The target was a bacterial NIPSNAP domain-containing protein, possibly a single domain of it, with the sequence MSYKLRFVQKFELGRSPEFLAIEKQFALFEEQYPEFPKGKRYLPLTGMHPSNTLIWESDFDSLDELHKAHQFLMEDNRHEELFRKQAEYMLDAYTEIYRPYDS

Its binding site lay where helices met β-strands. The starting design, a 69-residue minibinder, had the sequence MSRFRRMYRRLVRAARRHFRRDGPDGGAVKADLRAIARRAGFSEGDVDVLAHFAAFEVLMEDEIRRRRQ

Predicted starting complex, target first:
């Protein structure tokens, strides 16, 4: 059973190359450093999200593990610096947390 | 709507009010949010999760607004 953390980001269409270049740096950090939660990234193909949306998801065995992982990201200076740069190209962003259905 | 989800929405609104009034002191914000959720009878683990993510949502909103300007 797993809890899902989803990070949804709406980027400025005219600045998508800049936004996505920084997102690639986030992906490289996740590959290089095992302490970072590893996520899967999606762009909309159909659905309710506009085309200028990036979705990042990661699954955790418990809500506590999800919390600790996200707290680590918030406290990591390298991650914080990238987020500050990327924020210049964001229109909106939010998190969603999903619990297991059979809970 | 779940009890957890309703509390989360309440905490986000409280965090927004706190940041507008007192600025982005994340520790003070989280302490206030924890107190609200604790009074409502949530476990300490749930209190911590609720406060963390509600505070983060408002910090993220503020960072996006500041960096776009």
């Amino acid at each position: 059973m797993s809890y899902k953390l989803r990070f949804v980001q709406k980027f400025e269409l005219g600045r998508s190359p800049e936004f996505l270049a920084i997102e690639k740096q986030f992906a490289l950090f996740e590959e290089q450093y095992p302490e970072f939660p590893k996520g899967k990234r999606y762009l909309p193909l159909t659905g309710m999200h506009p085309s200028n949306t990036l979705i990042w998801e990661s699954d955790f065995d418990s809500l506590d593990e999800l919390h600790k992982a996200h707290q680590f990201l918030m406290e990591d200076n390298r991650h914080e610096e990238l987020f500050r740069k990327q924020a210049e190209y964001m229109l909106d962003a939010y998190t969603e947390i999903y619990r297991p259905y059979d809970s | 709507m779940s009890r957890f989800r309703r509390m989360y929405r309440r905490l986000v609104r409280a965090a927004r009010r706190h940041f507008r009034r007192d600025g982005p002191d994340g520790g003070a914000v989280k302490a206030d949010l924890r107190a609200i959720a604790r009074r409502a009878g949530f476990s300490e683990g749930d209190v911590d999760v609720l406060a963390h993510f509600a505070a983060f949502e408002v910090l993220m909103e503020d960072e996006i607004r500041r960096r776009r300007q």

Helix 3 of the binder ran from target L63 and H67, past H70 and M74, to F83 and A87, flanked by target strand residues including A93 and I97. All structures and outcomes were computed rather than measured, so every statement about binding is a prediction from a modeled interface. Each round mutated the best design so far, termed the parent.

With M60L/I64L in round 1, predicted association with the target deteriorated. Binder M60 had rested against target F7, F83, A93 and Y94, and binder I64 against target M90, D92 and A93. Neither leucine kept a stable contact, and the pose shifted, suggesting that shape mattered as well as hydrophobicity. The starting design remained the parent.

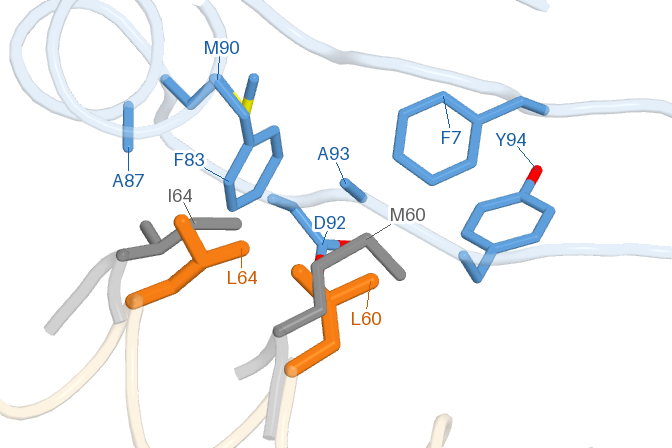
M60L/I64L near target F7, F83, M90 and A93, with old side chains in gray, new ones in orange and target residues in blue. Here and below, any dashes link polar atoms that lie close in one sampled model; only those that persist from model to model count as bonds in the text.

Due to R67A in round 2, the modeled interaction was reinforced. The arginine had placed its positive charge beside target R84. Alanine kept the contact with target A87 while presumably relieving that repulsion, and was carried forward.

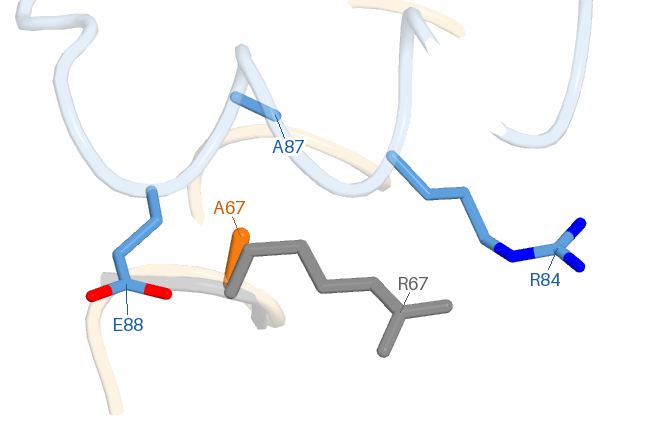
R67A with target R84, A87 and E88.

All told, the G26R variant of round 3 was predicted to bind about as well as the parent. Glycine at this helix 2 position had no persistent partner, and arginine only grazed target M74 and E80. The mutation was not retained.

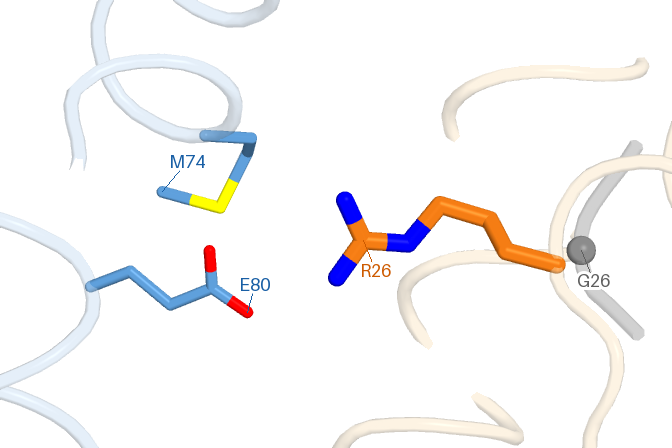
G26R with target M74 and E80.

With F56W/A67L in round 4, computed association deteriorated sharply. Tryptophan kept target H70 and M74 but lost F7 and T95, and binder M60 also lost target F7. Leucine reached target R84 in addition to A87. The larger ring may have fitted poorly, although the two effects were not separated. The parent was kept.

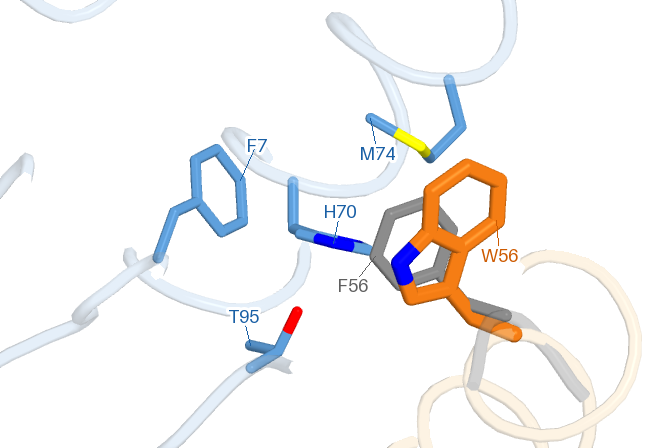
F56W with target F7, H70, M74 and T95.

Due to V49S/H52I in round 5, the predicted interaction was severely undermined. Binder V49 had covered target L63 and H67, while binder H52 had lain against target H67 and Q71 and hydrogen-bonded to H70. Serine offers less nonpolar surface, and an isoleucine side chain cannot hydrogen-bond, but no reliable pose was available to support either explanation. Both were discarded.

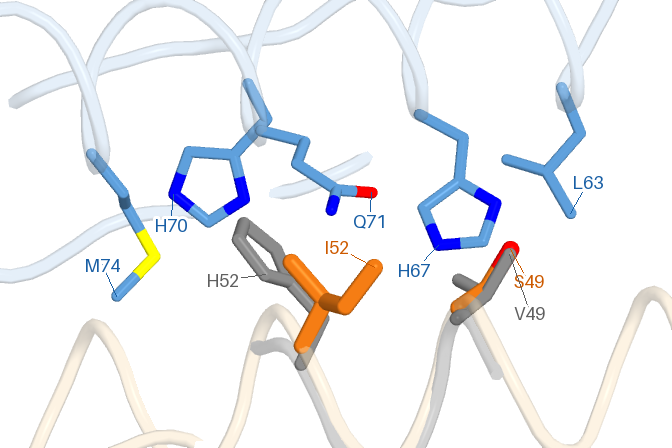
V49S/H52I with target L63, H67, H70 and Q71.

Overall, the V49H variant of round 6 was expected to bind more weakly. The binder adopted another pose, in which residue 49 left target L63 and H67 for F83, A87 and M90 at the opposite end of the site. Valine was retained.

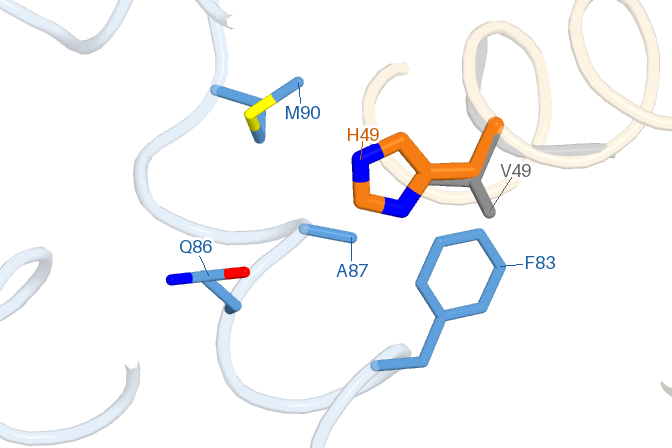
V49H with target F83, A87 and M90, the old binder superposed on the new pose.

With F56M in round 7, predicted association improved. Methionine kept target H70 and M74 while giving up F7 and T95. Binder F53 exchanged target L5 for H67 and T95, and binder E57 gained target Y94. A slimmer, flexible side chain may have let its neighbors settle more favorably. The parent now carried F56M/R67A.

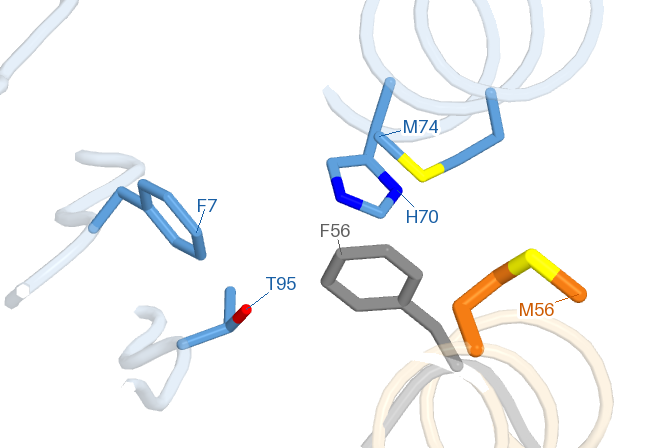
F56M with target F7, H70, M74 and T95.

When V49H was applied to this parent in round 8, the modeled interaction was greatly undermined. The pose changed again, placing the histidine against target F83, M90 and A93 instead of L63 and H67. The mutation was set aside.

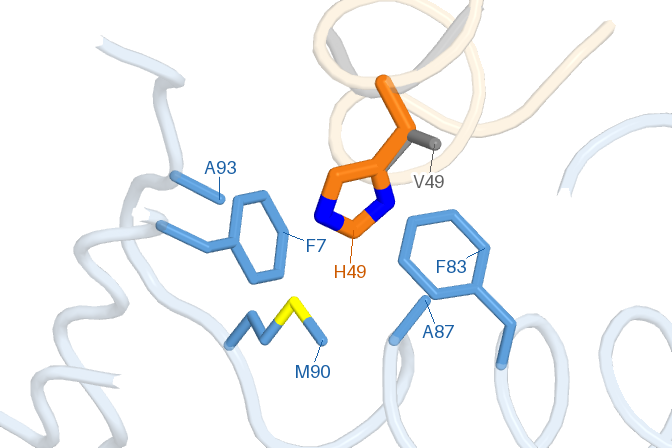
V49H with target F83, M90 and A93, the old binder overlaid on the new pose.

All told, the G26R variant of round 9 was predicted to bind more strongly. Where glycine had made no lasting contact, arginine now formed a salt bridge with target E80 and a hydrogen bond to the target M74 backbone. Binder R68 also gained a hydrogen bond to the backbone of target E88. Only F56M distinguished this variant from that of round 3, so methionine may have allowed the arginine a better approach. G26R joined the parent.

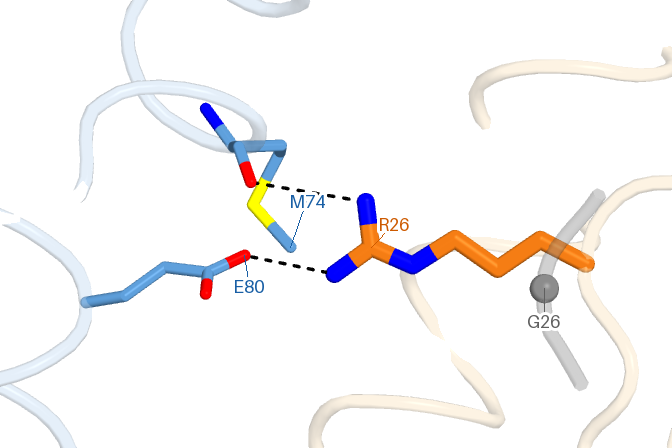
G26R beside target M74 and E80.

With V49H added in round 10, computed association deteriorated markedly. The histidine once more lay on target F83, A87 and M90 in a different pose, so binder R26 was apparently not enough to hold the original arrangement. The parent was unchanged.

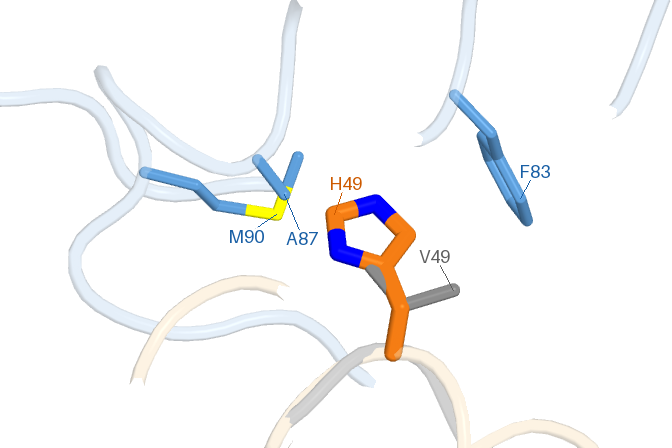
V49H with target F83, A87 and M90, the old binder aligned to the new pose.

Due to R26I/I64L in round 11, the predicted interaction was strongly undermined. Isoleucine lost the arginine's bonds to target E80 and M74, while leucine traded target F83 for A87. Binder E57 also lost its contact with target Y94 and its hydrogen bond to the target T95 backbone. Either mutation could have contributed, and neither was kept.

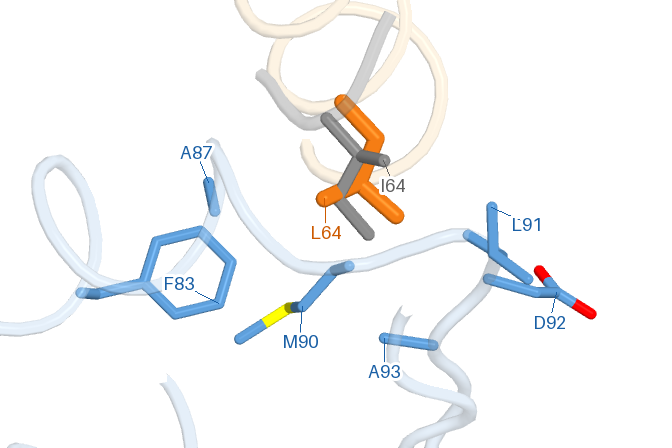
I64L with target F83, A87, M90 and A93.

Overall, the R5N/V49H variant of round 12 was expected to bind more strongly. This time histidine stayed on valine's partners, target L63 and H67, added packing against target D64, and hydrogen-bonded to both D64 and H67. Binder F53 gained target L63, and target T95 packed against binder E57 instead of F53. Only R5N separated this variant from that of round 10, yet binder residue 5, in helix 1, had no stable target contact before or after, so the contacts did not explain its influence. Both mutations were carried forward.

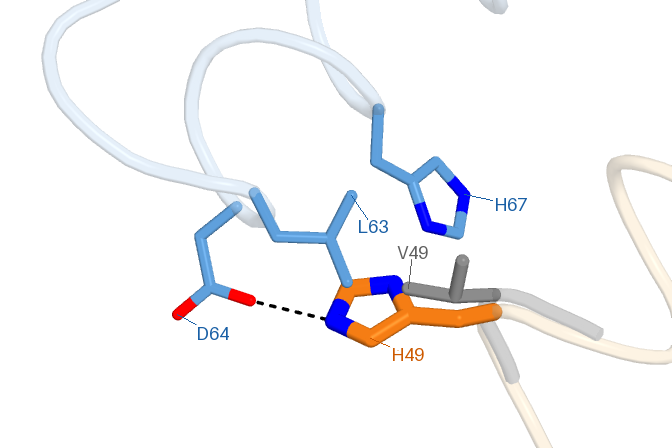
V49H with target L63, D64 and H67.

With D48P/F53L in round 13, modeled association deteriorated steeply, and no dependable pose emerged. Binder D48 had only brushed target H67, whereas binder F53 had been nested among target L63, L66, H67, H70 and I97. Proline may have disturbed helix 3, and leucine may have underfilled the ring's space. The pair was rejected.

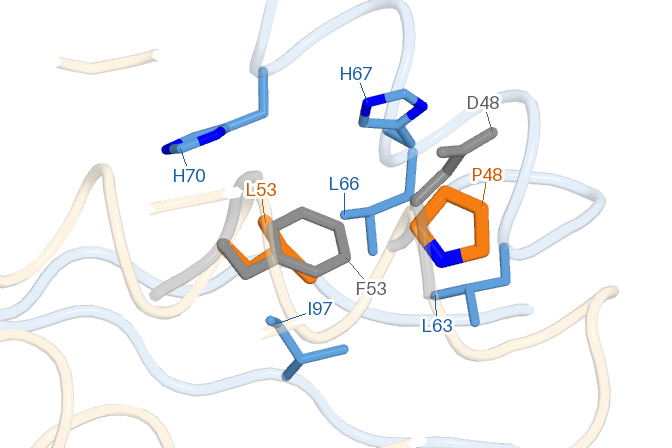
D48P/F53L with target L63, L66, H67, H70 and I97.

After I64V in round 14, the predicted interaction was essentially undisturbed. The shorter valine kept target F83 and M90 and lost A93, a contact that therefore appeared dispensable. Without a clear gain, isoleucine stayed in the parent.

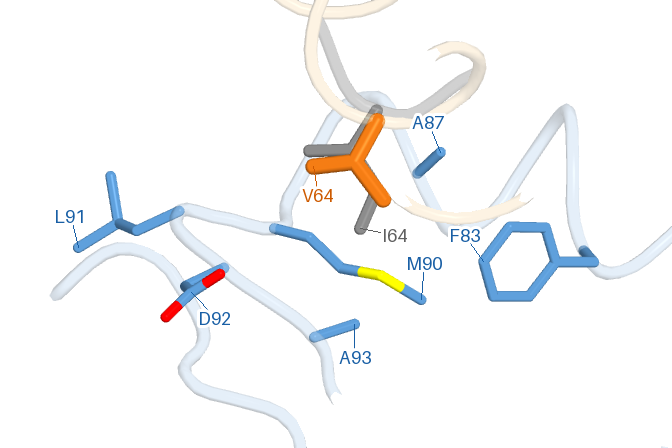
I64V with target F83, M90 and A93.

All told, the F53M/M60L variant of round 15 was predicted to bind far more weakly. It removed the ring at binder position 53 and the methionine that had lain across target F83, A93 and Y94. Poorer fit at either position was plausible, but the binder could not be placed with confidence. The parent stood.

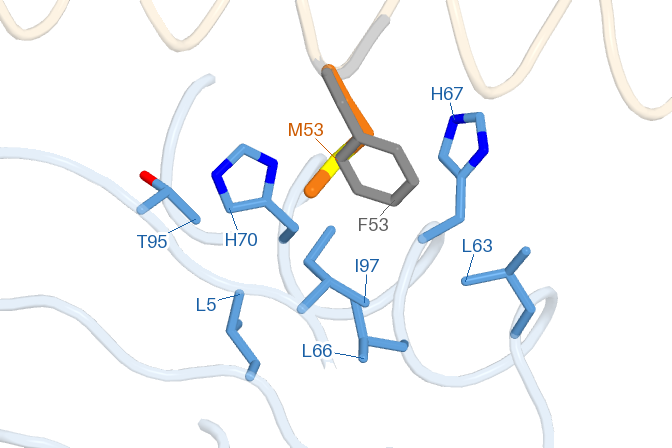
F53M with target L63, L66, H70 and I97, the variant superposed on the earlier design's pose.

With H49S/F53Y in round 16, computed association deteriorated greatly. Serine lost the histidine's hydrogen bonds and only skimmed target H67. Tyrosine hydrogen-bonded to target H67 but kept only I97 as a packing partner, perhaps because its hydroxyl was ill suited to a largely nonpolar space. Binder E57 also lost its packing against target T95. Neither mutation was isolated, and both were dropped.

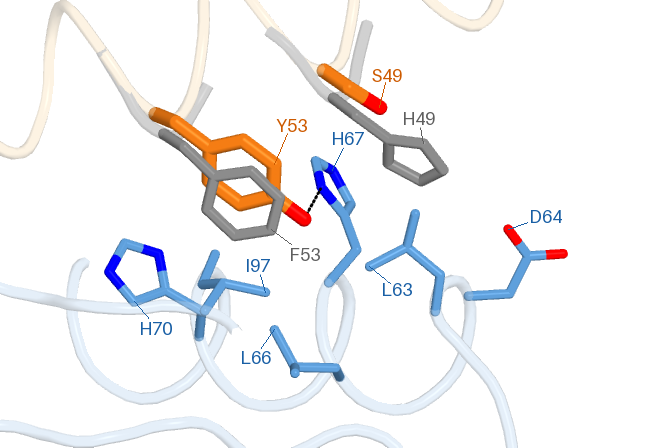
H49S/F53Y with target L63, D64, H67 and I97.

The best design was that of round 12, carrying R5N/G26R/V49H/F56M/R67A. It had a confidently modeled interface and was predicted to bind far better than the start. Its sequence was MSRFNRMYRRLVRAARRHFRRDGPDRGAVKADLRAIARRAGFSEGDVDHLAHFAAMEVLMEDEIRRARQ

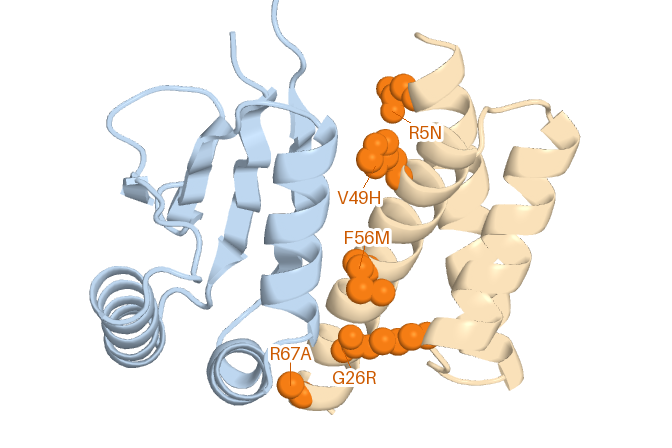
The final complex, with the target in pale blue, the binder in pale orange and side chains differing from the start as orange spheres.

Taken together, the predictions favored a binder helix with a closely fitted hydrophobic face: phenylalanine at 53 against target L63, L66 and I97, flexible methionine at 56 against target H70 and M74, and methionine at 60 with a β-branched isoleucine or valine at 64 around target F83. Position 67 was better small and uncharged than positive beside target R84. Polar contacts surrounded this face, pairing binder H52 with target H70, binder E57 with target T95, binder E63 with target R84 and binder R68 with target E12.

Two preferences depended on context. Binder R26, facing target E80, helped only once binder M56 was present, and binder H49, facing target D64 and H67, helped only alongside R5N. The predictions disfavored variants with leucine at binder position 53, 60, 64 or 67, methionine or tyrosine at 53, tryptophan at 56, serine at 49, isoleucine at 26 or 52, or proline at 48, although each of these was tested only together with another mutation.